The target was a bacterial DNA-binding transcriptional regulator of the XRE family.

Target sequence: MDSLSDRLKKSRISVGLNQTELGKIIGVGKTTISMYETGNSTPSDEIKLKIAEYFNVSVDYLLGKTDIKNH

Starting minibinder sequence: MDEEARAGVEAVLVIVRFGRDNYANNPEKRRKFLLTTAPFKVSDMIKAAKTDEDRGEAYAILRDAFVNEGGLSEEEALEVLAEGAD

All structures and binding effects described here came from computation rather than measurement.

The first variant changed Ile15 to Val in binder helix 1, where isoleucine had rested against target Val15. The edit was a predicted improvement on the starting design, and this variant became the reference, the best design so far and the basis for further edits. The shorter valine only grazed target Val15, while binder Thr36 gained contact with target Ile25 and binder Lys29 lost a hydrogen bond to the backbone of target Glu53. Removing bulk may have let the helices settle more favorably.

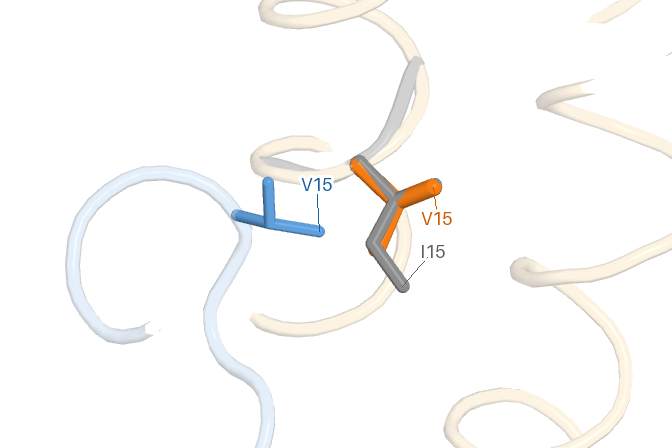
Ile15 to Val beside target Val15, with the old side chain in gray, the new one in orange and the target in blue. Dashes in these pictures mark polar contacts in a single prediction; the text goes by what most predictions agree on, which may be fewer bonds.

Glu75 to Ala altered a position in binder helix 4 that had no persistent contact with the target. The computed verdict was an equivalent binder, and the reference stayed unchanged. Alanine also made no lasting contact, which probably explained why removing the charge mattered little.

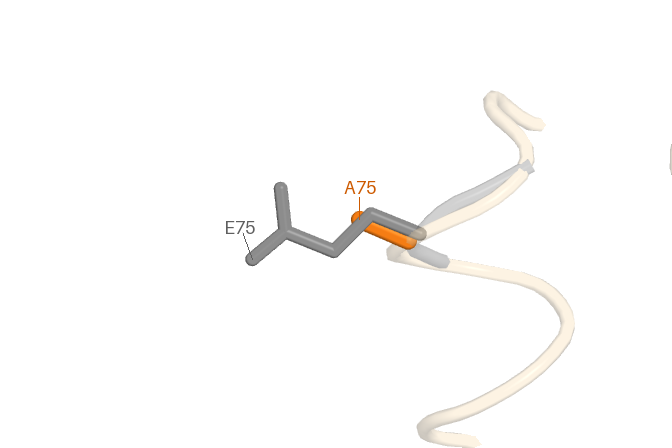
Glu75 to Ala, with no target residue near enough to be drawn.

The next variant combined Thr36 to Ile, in helix 2, with Glu75 to Ala. Thr36 had touched target Ile25, whereas Glu75 lay outside the interface. Compared with the reference, the variant was predicted to bind more tightly, and both edits were carried forward. Ile36 kept the contact with target Ile25, now pairing two hydrophobic side chains. This was the likelier source of the gain, since Glu75 to Ala had been neutral alone, but Thr36 to Ile was not tested separately.

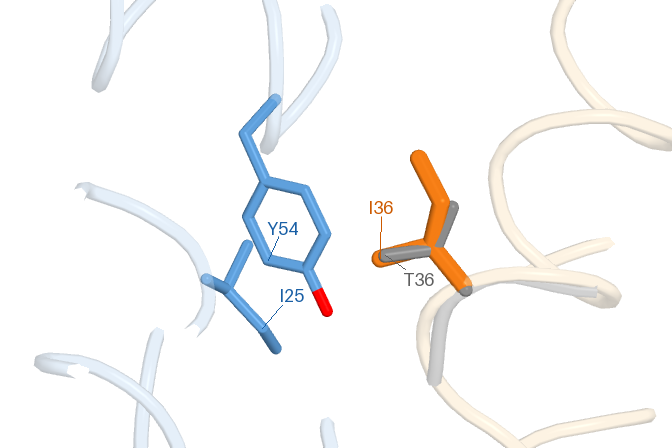
Thr36 to Ile, with target Ile25 and Tyr54.

Thr37 to Trp replaced a helix 2 residue that lay against target Leu17 and hydrogen-bonded to target Tyr54. This variant was modelled as binding the target far worse than the reference did. No reliable bound arrangement emerged. The large indole probably could not fit the space occupied by threonine or reproduce the bond made by its hydroxyl.

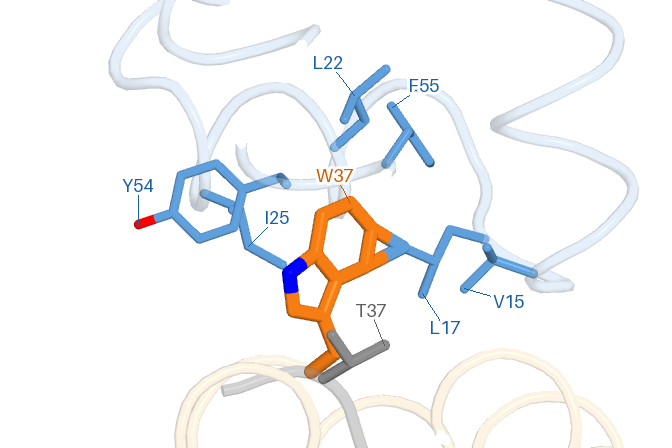
Thr37 to Trp among target Val15, Leu17, Leu22, Ile25, Tyr54 and Phe55.

Further along helix 2, Lys41 was changed to Val. Lysine had formed a salt bridge with target Glu21 and a hydrogen bond to the backbone of target Gly16. The edit was expected to weaken binding greatly. The binder could no longer be placed with confidence, plausibly because a short, uncharged side chain could supply neither polar interaction.

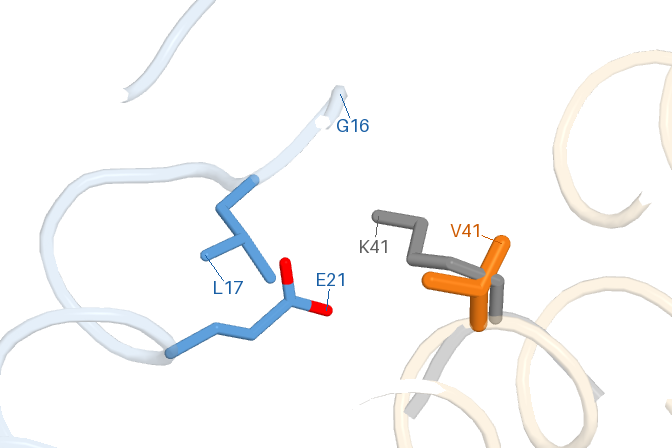
Lys41 to Val, overlaid on the reference pose, with target Gly16, Leu17 and Glu21.

Glu4 to Lys reversed a charge near the start of helix 1, where glutamate had not consistently touched the target. The prediction showed essentially no change from the reference, and the edit was not kept. Lysine likewise found no stable partner, suggesting that this charge lay too far from the interface to matter.

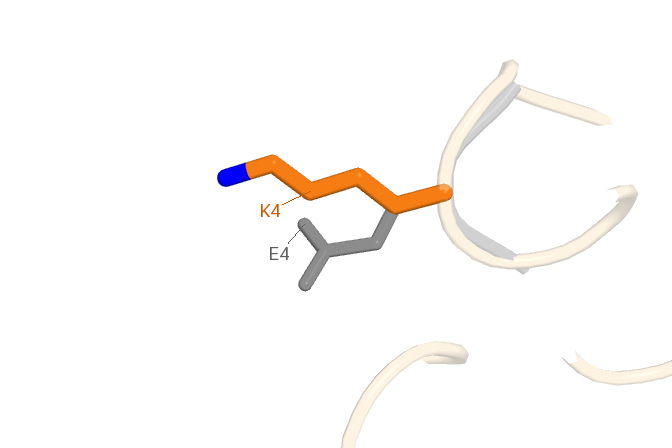
Glu4 to Lys, with no target residue within drawing range.

Lys41 to Leu placed a hydrophobic side chain longer than valine at the position that had bonded to target Gly16 and Glu21. The computed verdict was a severely impaired binder. As with valine, no dependable pose was found. Extra length evidently did not compensate, which pointed to a need for the charged amino group of lysine.

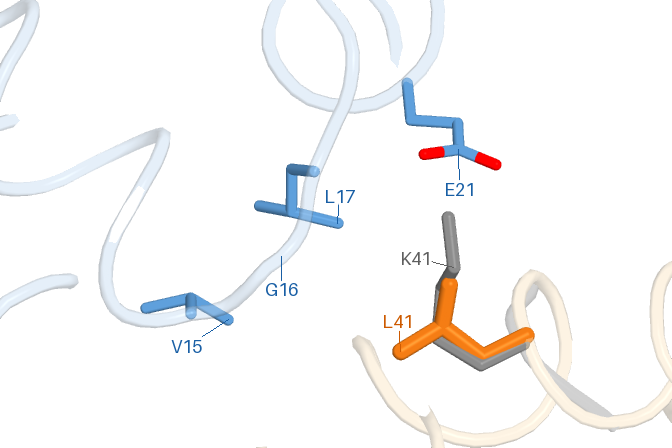
Lys41 to Leu, overlaid on the reference pose, with target Val15, Gly16, Leu17 and Glu21.

Phe33 to Ile exchanged a helix 2 ring that had nestled against target Val15 and Tyr54 for a branched aliphatic group. Against the reference, this variant was predicted to bind far more weakly. Its position on the target was uncertain. Hydrophobicity alone appeared insufficient here, perhaps because isoleucine lacked the reach and flat face needed to cover both target residues.

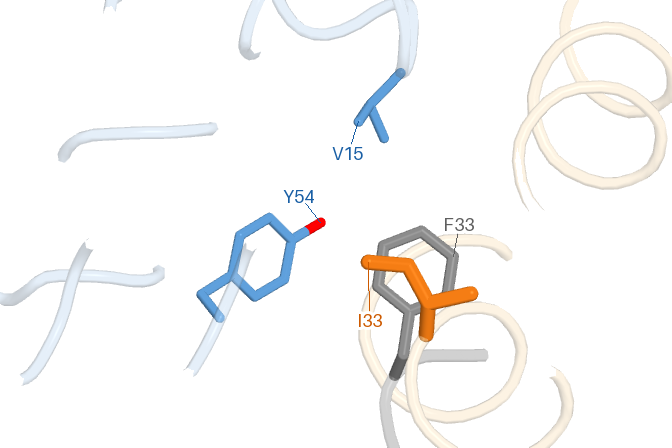
Phe33 to Ile, with target Val15 and Tyr54.

In helix 1, Phe18 was changed to Met. The phenyl ring had lain across target Ser14 and Val15. The variant was modelled as binding much worse than the reference. Methionine retained the contact with Ser14 but lost the one with Val15, suggesting that a narrow, flexible chain covered this end of the target helix less effectively.

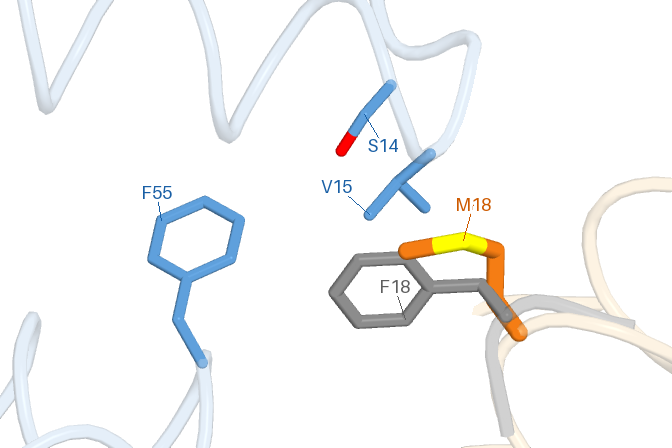
Phe18 to Met, with target Ser14, Val15 and Phe55.

Phe33 to Asp and Phe40 to Leu were made together in helix 2. Phe33 had contacted target Val15 and Tyr54, and Phe40 had rested on target Glu21, Lys24 and Ile25. The pair was expected to weaken binding sharply. No trustworthy complex was obtained. Aspartate would have brought a charge into a hydrophobic patch, and leucine would have offered less surface than the ring, but their effects could not be separated.

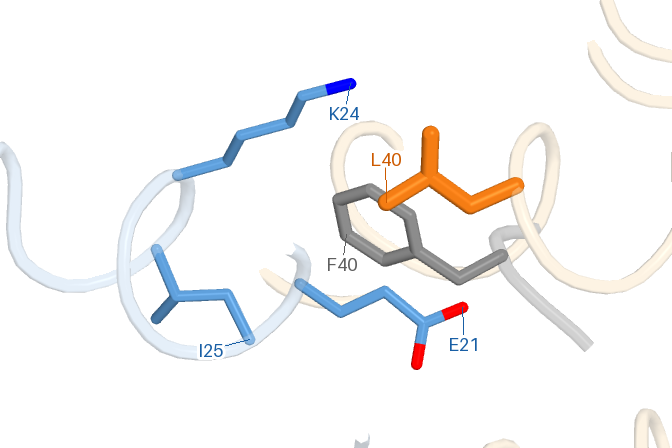
Phe40 to Leu, with target Glu21, Lys24 and Ile25.

Another variant paired Phe18 to Leu with Asn22 to Gln in helix 1. Phe18 had touched target Ser14 and Val15, while the backbone of Asn22 had hydrogen-bonded to target Asn56. The prediction was a large regression from the reference. Gln22 preserved the backbone bond, but Leu18 reached only target Val15, and binder Thr37 lost contact with target Leu17. Reduced packing was a plausible cause, although neither edit was isolated.

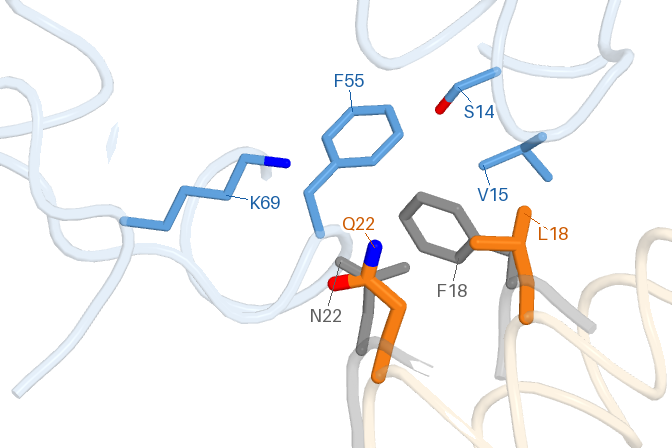
Phe18 to Leu and Asn22 to Gln, with target Ser14, Val15, Phe55 and Lys69.

Lys29 in helix 2 was next changed to Trp. In the current reference, lysine lay against target Glu53 and Asn56, hydrogen-bonding to Asn56 and, once again, to the Glu53 backbone. The computed verdict was an impaired binder. Tryptophan maintained the packing and the backbone bond but not the bond to Asn56. That loss, or the removal of a positive charge near the acidic Glu53, may have accounted for the decline.

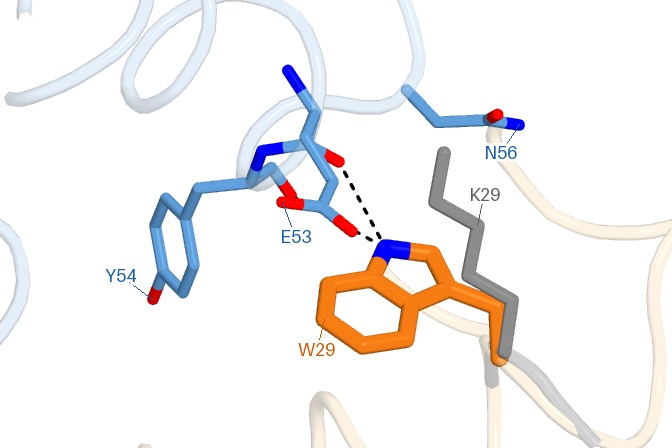
Lys29 to Trp, with target Glu53, Tyr54 and Asn56.

Thr37 to Asn substituted an amide for the side chain that had touched target Leu17 and bonded to target Tyr54. Relative to the reference, the variant was predicted to bind much more weakly. It yielded no well-defined pose. Since both a modest polar residue and a bulky aromatic one had fared poorly, the site probably depended on threonine's compact pairing of a methyl group with a hydroxyl.

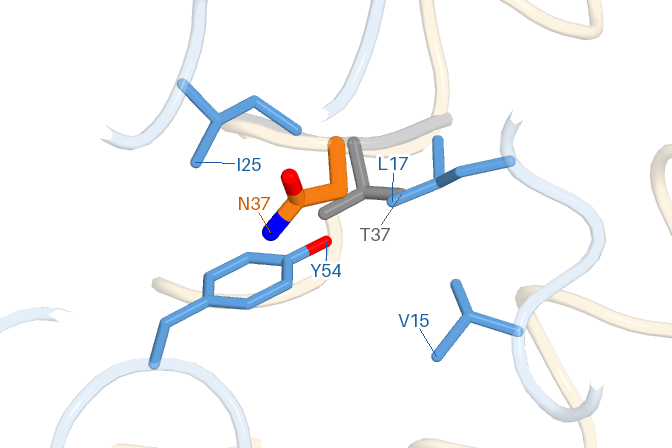
Thr37 to Asn, overlaid on the reference pose, with target Val15, Leu17, Ile25 and Tyr54.

Phe18 to Arg introduced a long, charged side chain where the ring had covered target Ser14 and Val15. This variant was modelled as binding the target worse than the reference did. Arginine touched Ser14 and hydrogen-bonded to its backbone, but gave up the Val15 contact. The new bond may have offered partial compensation, yet arginine, like methionine and leucine, failed to span the surface that phenylalanine had covered.

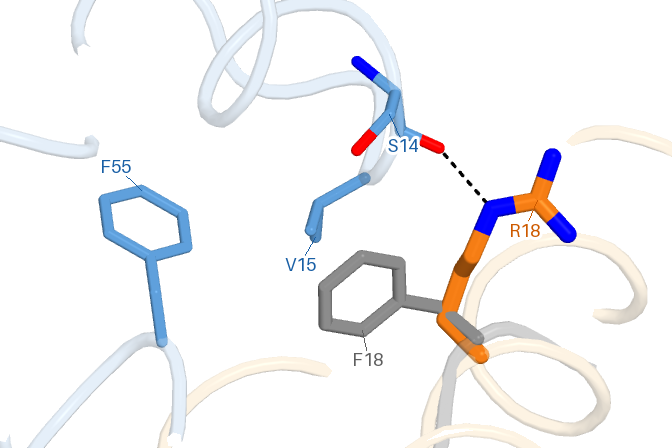
Phe18 to Arg, with target Ser14, Val15 and Phe55.

Val15 to Leu and Asn22 to Val were then combined in binder helix 1. Binder Val15 had only brushed target Val15, and Asn22 had bonded through its backbone to target Asn56. Together, the edits were expected to weaken binding substantially. Leu15 made fuller contact with target Val15, and Val22 kept the backbone bond while also pressing against Asn56, but binder Lys29 lost its hydrogen bond to that residue. The added packing may have disturbed a more valuable polar interaction, though the responsible edit could not be identified.

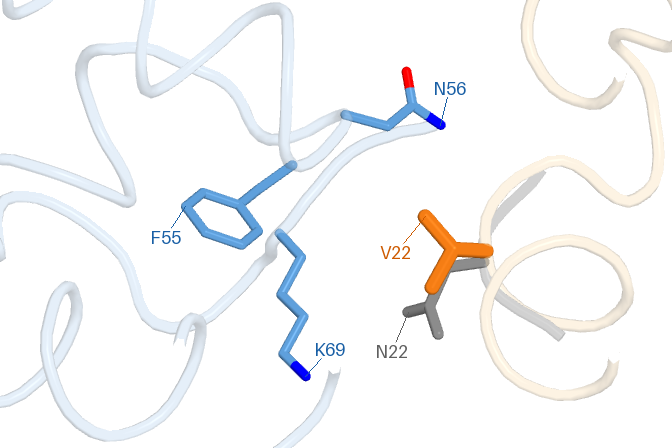
Asn22 to Val, with target Phe55, Asn56 and Lys69.

Binder Val15 to Tyr was paired with Asn25 to Ser, in the loop after helix 1. The original residues had made only glancing contact with target Val15 and His71, respectively. The predicted result was a steep regression from the reference. The bound geometry could not be established. Crowding by tyrosine would have fitted the earlier preference for a small residue at binder position 15, but a contribution from the loop edit could not be excluded.

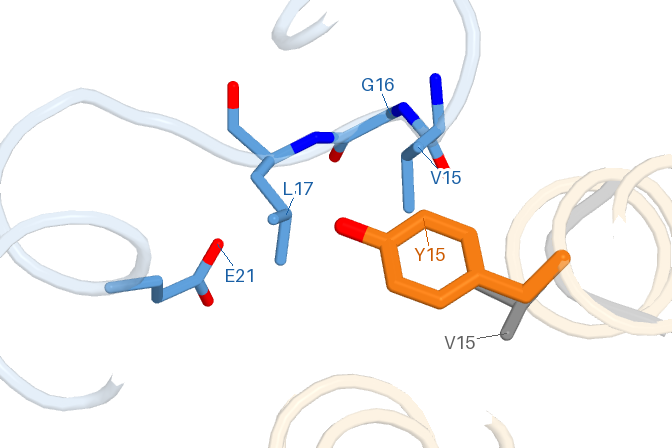
Binder Val15 to Tyr, overlaid on the reference pose, with target Val15, Gly16, Leu17 and Glu21.

In the same loop, Tyr23 was changed to Met. Tyrosine had hydrogen-bonded to the backbone of target Tyr54 and leaned against target Asn56. The computed verdict was an improved binder, which became the new reference. Methionine kept the Asn56 contact without the hydrogen bond, so the contacts alone did not explain the gain. A more flexible side chain may simply have fitted this spot with less strain.

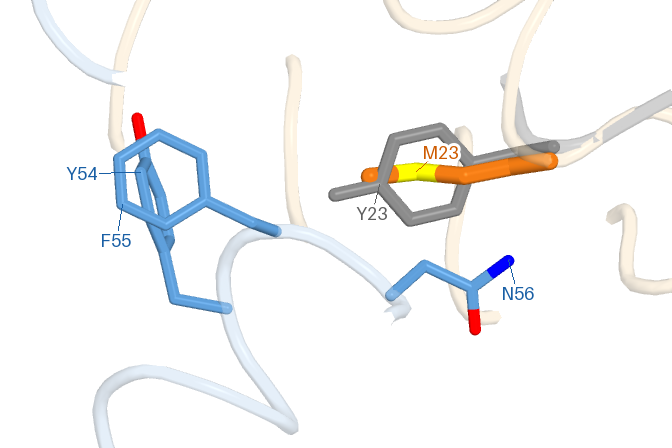
Tyr23 to Met, with target Tyr54, Phe55 and Asn56.

Phe40 to Arg placed a positive charge where the helix 2 ring had covered target Glu21, Lys24 and Ile25. Compared with the new reference, the variant was predicted to bind far more weakly. Arginine formed a salt bridge with target Glu21 and a hydrogen bond to the backbone of target Gly16, and the binder shifted. Binder Met23 and Lys29 gained contact with target Tyr54, as did binder Phe33 with target Ile25. However, binder Phe18 left target Ser14, and binder Asn22 and Met23 lost their hold on target Asn56. The new interactions apparently could not repay the loss of the ring's packing and the original alignment.

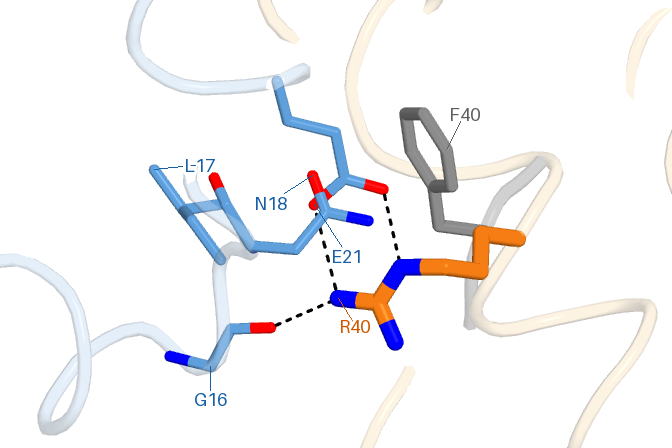
Phe40 to Arg, with the previous binder overlaid on the new pose, beside target Gly16, Leu17, Asn18 and Glu21.

The best design overall carried Ile15 to Val, Tyr23 to Met, Thr36 to Ile and Glu75 to Ala. It was predicted to bind far better than the starting design, and its interface was modelled with confidence.

Final minibinder sequence: MDEEARAGVEAVLVVVRFGRDNMANNPEKRRKFLLITAPFKVSDMIKAAKTDEDRGEAYAILRDAFVNEGGLSEAEALEVLAEGAD

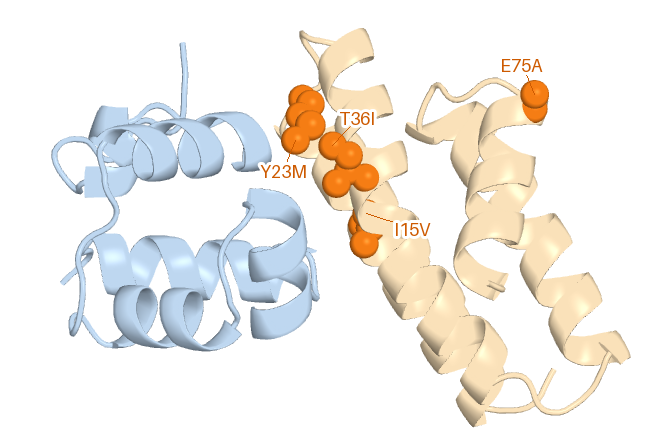
The final complex, with the target in pale blue, the binder in pale orange and side chains that differ from the start as orange spheres.

Overall, the predictions favored a binder that covered the target's hydrophobic surface with aromatic rings: Phe18 over target Ser14, Val15 and Phe55, Phe33 over target Val15 and Tyr54, and Phe40 over target Glu21, Lys24 and Ile25. They also favored specific polar anchors on the binder. These were a compact Thr37 bonding to target Tyr54 beside target Leu17, a charged Lys41 reaching target Gly16 and Glu21, and Lys29 bonding to target Glu53 and Asn56, with the backbone of binder Asn22 also holding Asn56. Around this core, the preferred binder had a small valine at position 15, methionine at 23 and, less certainly, isoleucine at 36, while the charge edits at positions 4 and 75 made little difference alone. The predictions argued against replacing the rings with aliphatic or charged groups, enlarging position 15 or 37, or trading either anchoring lysine for a hydrophobic residue. New contacts gave no net predicted benefit when they displaced these core interactions.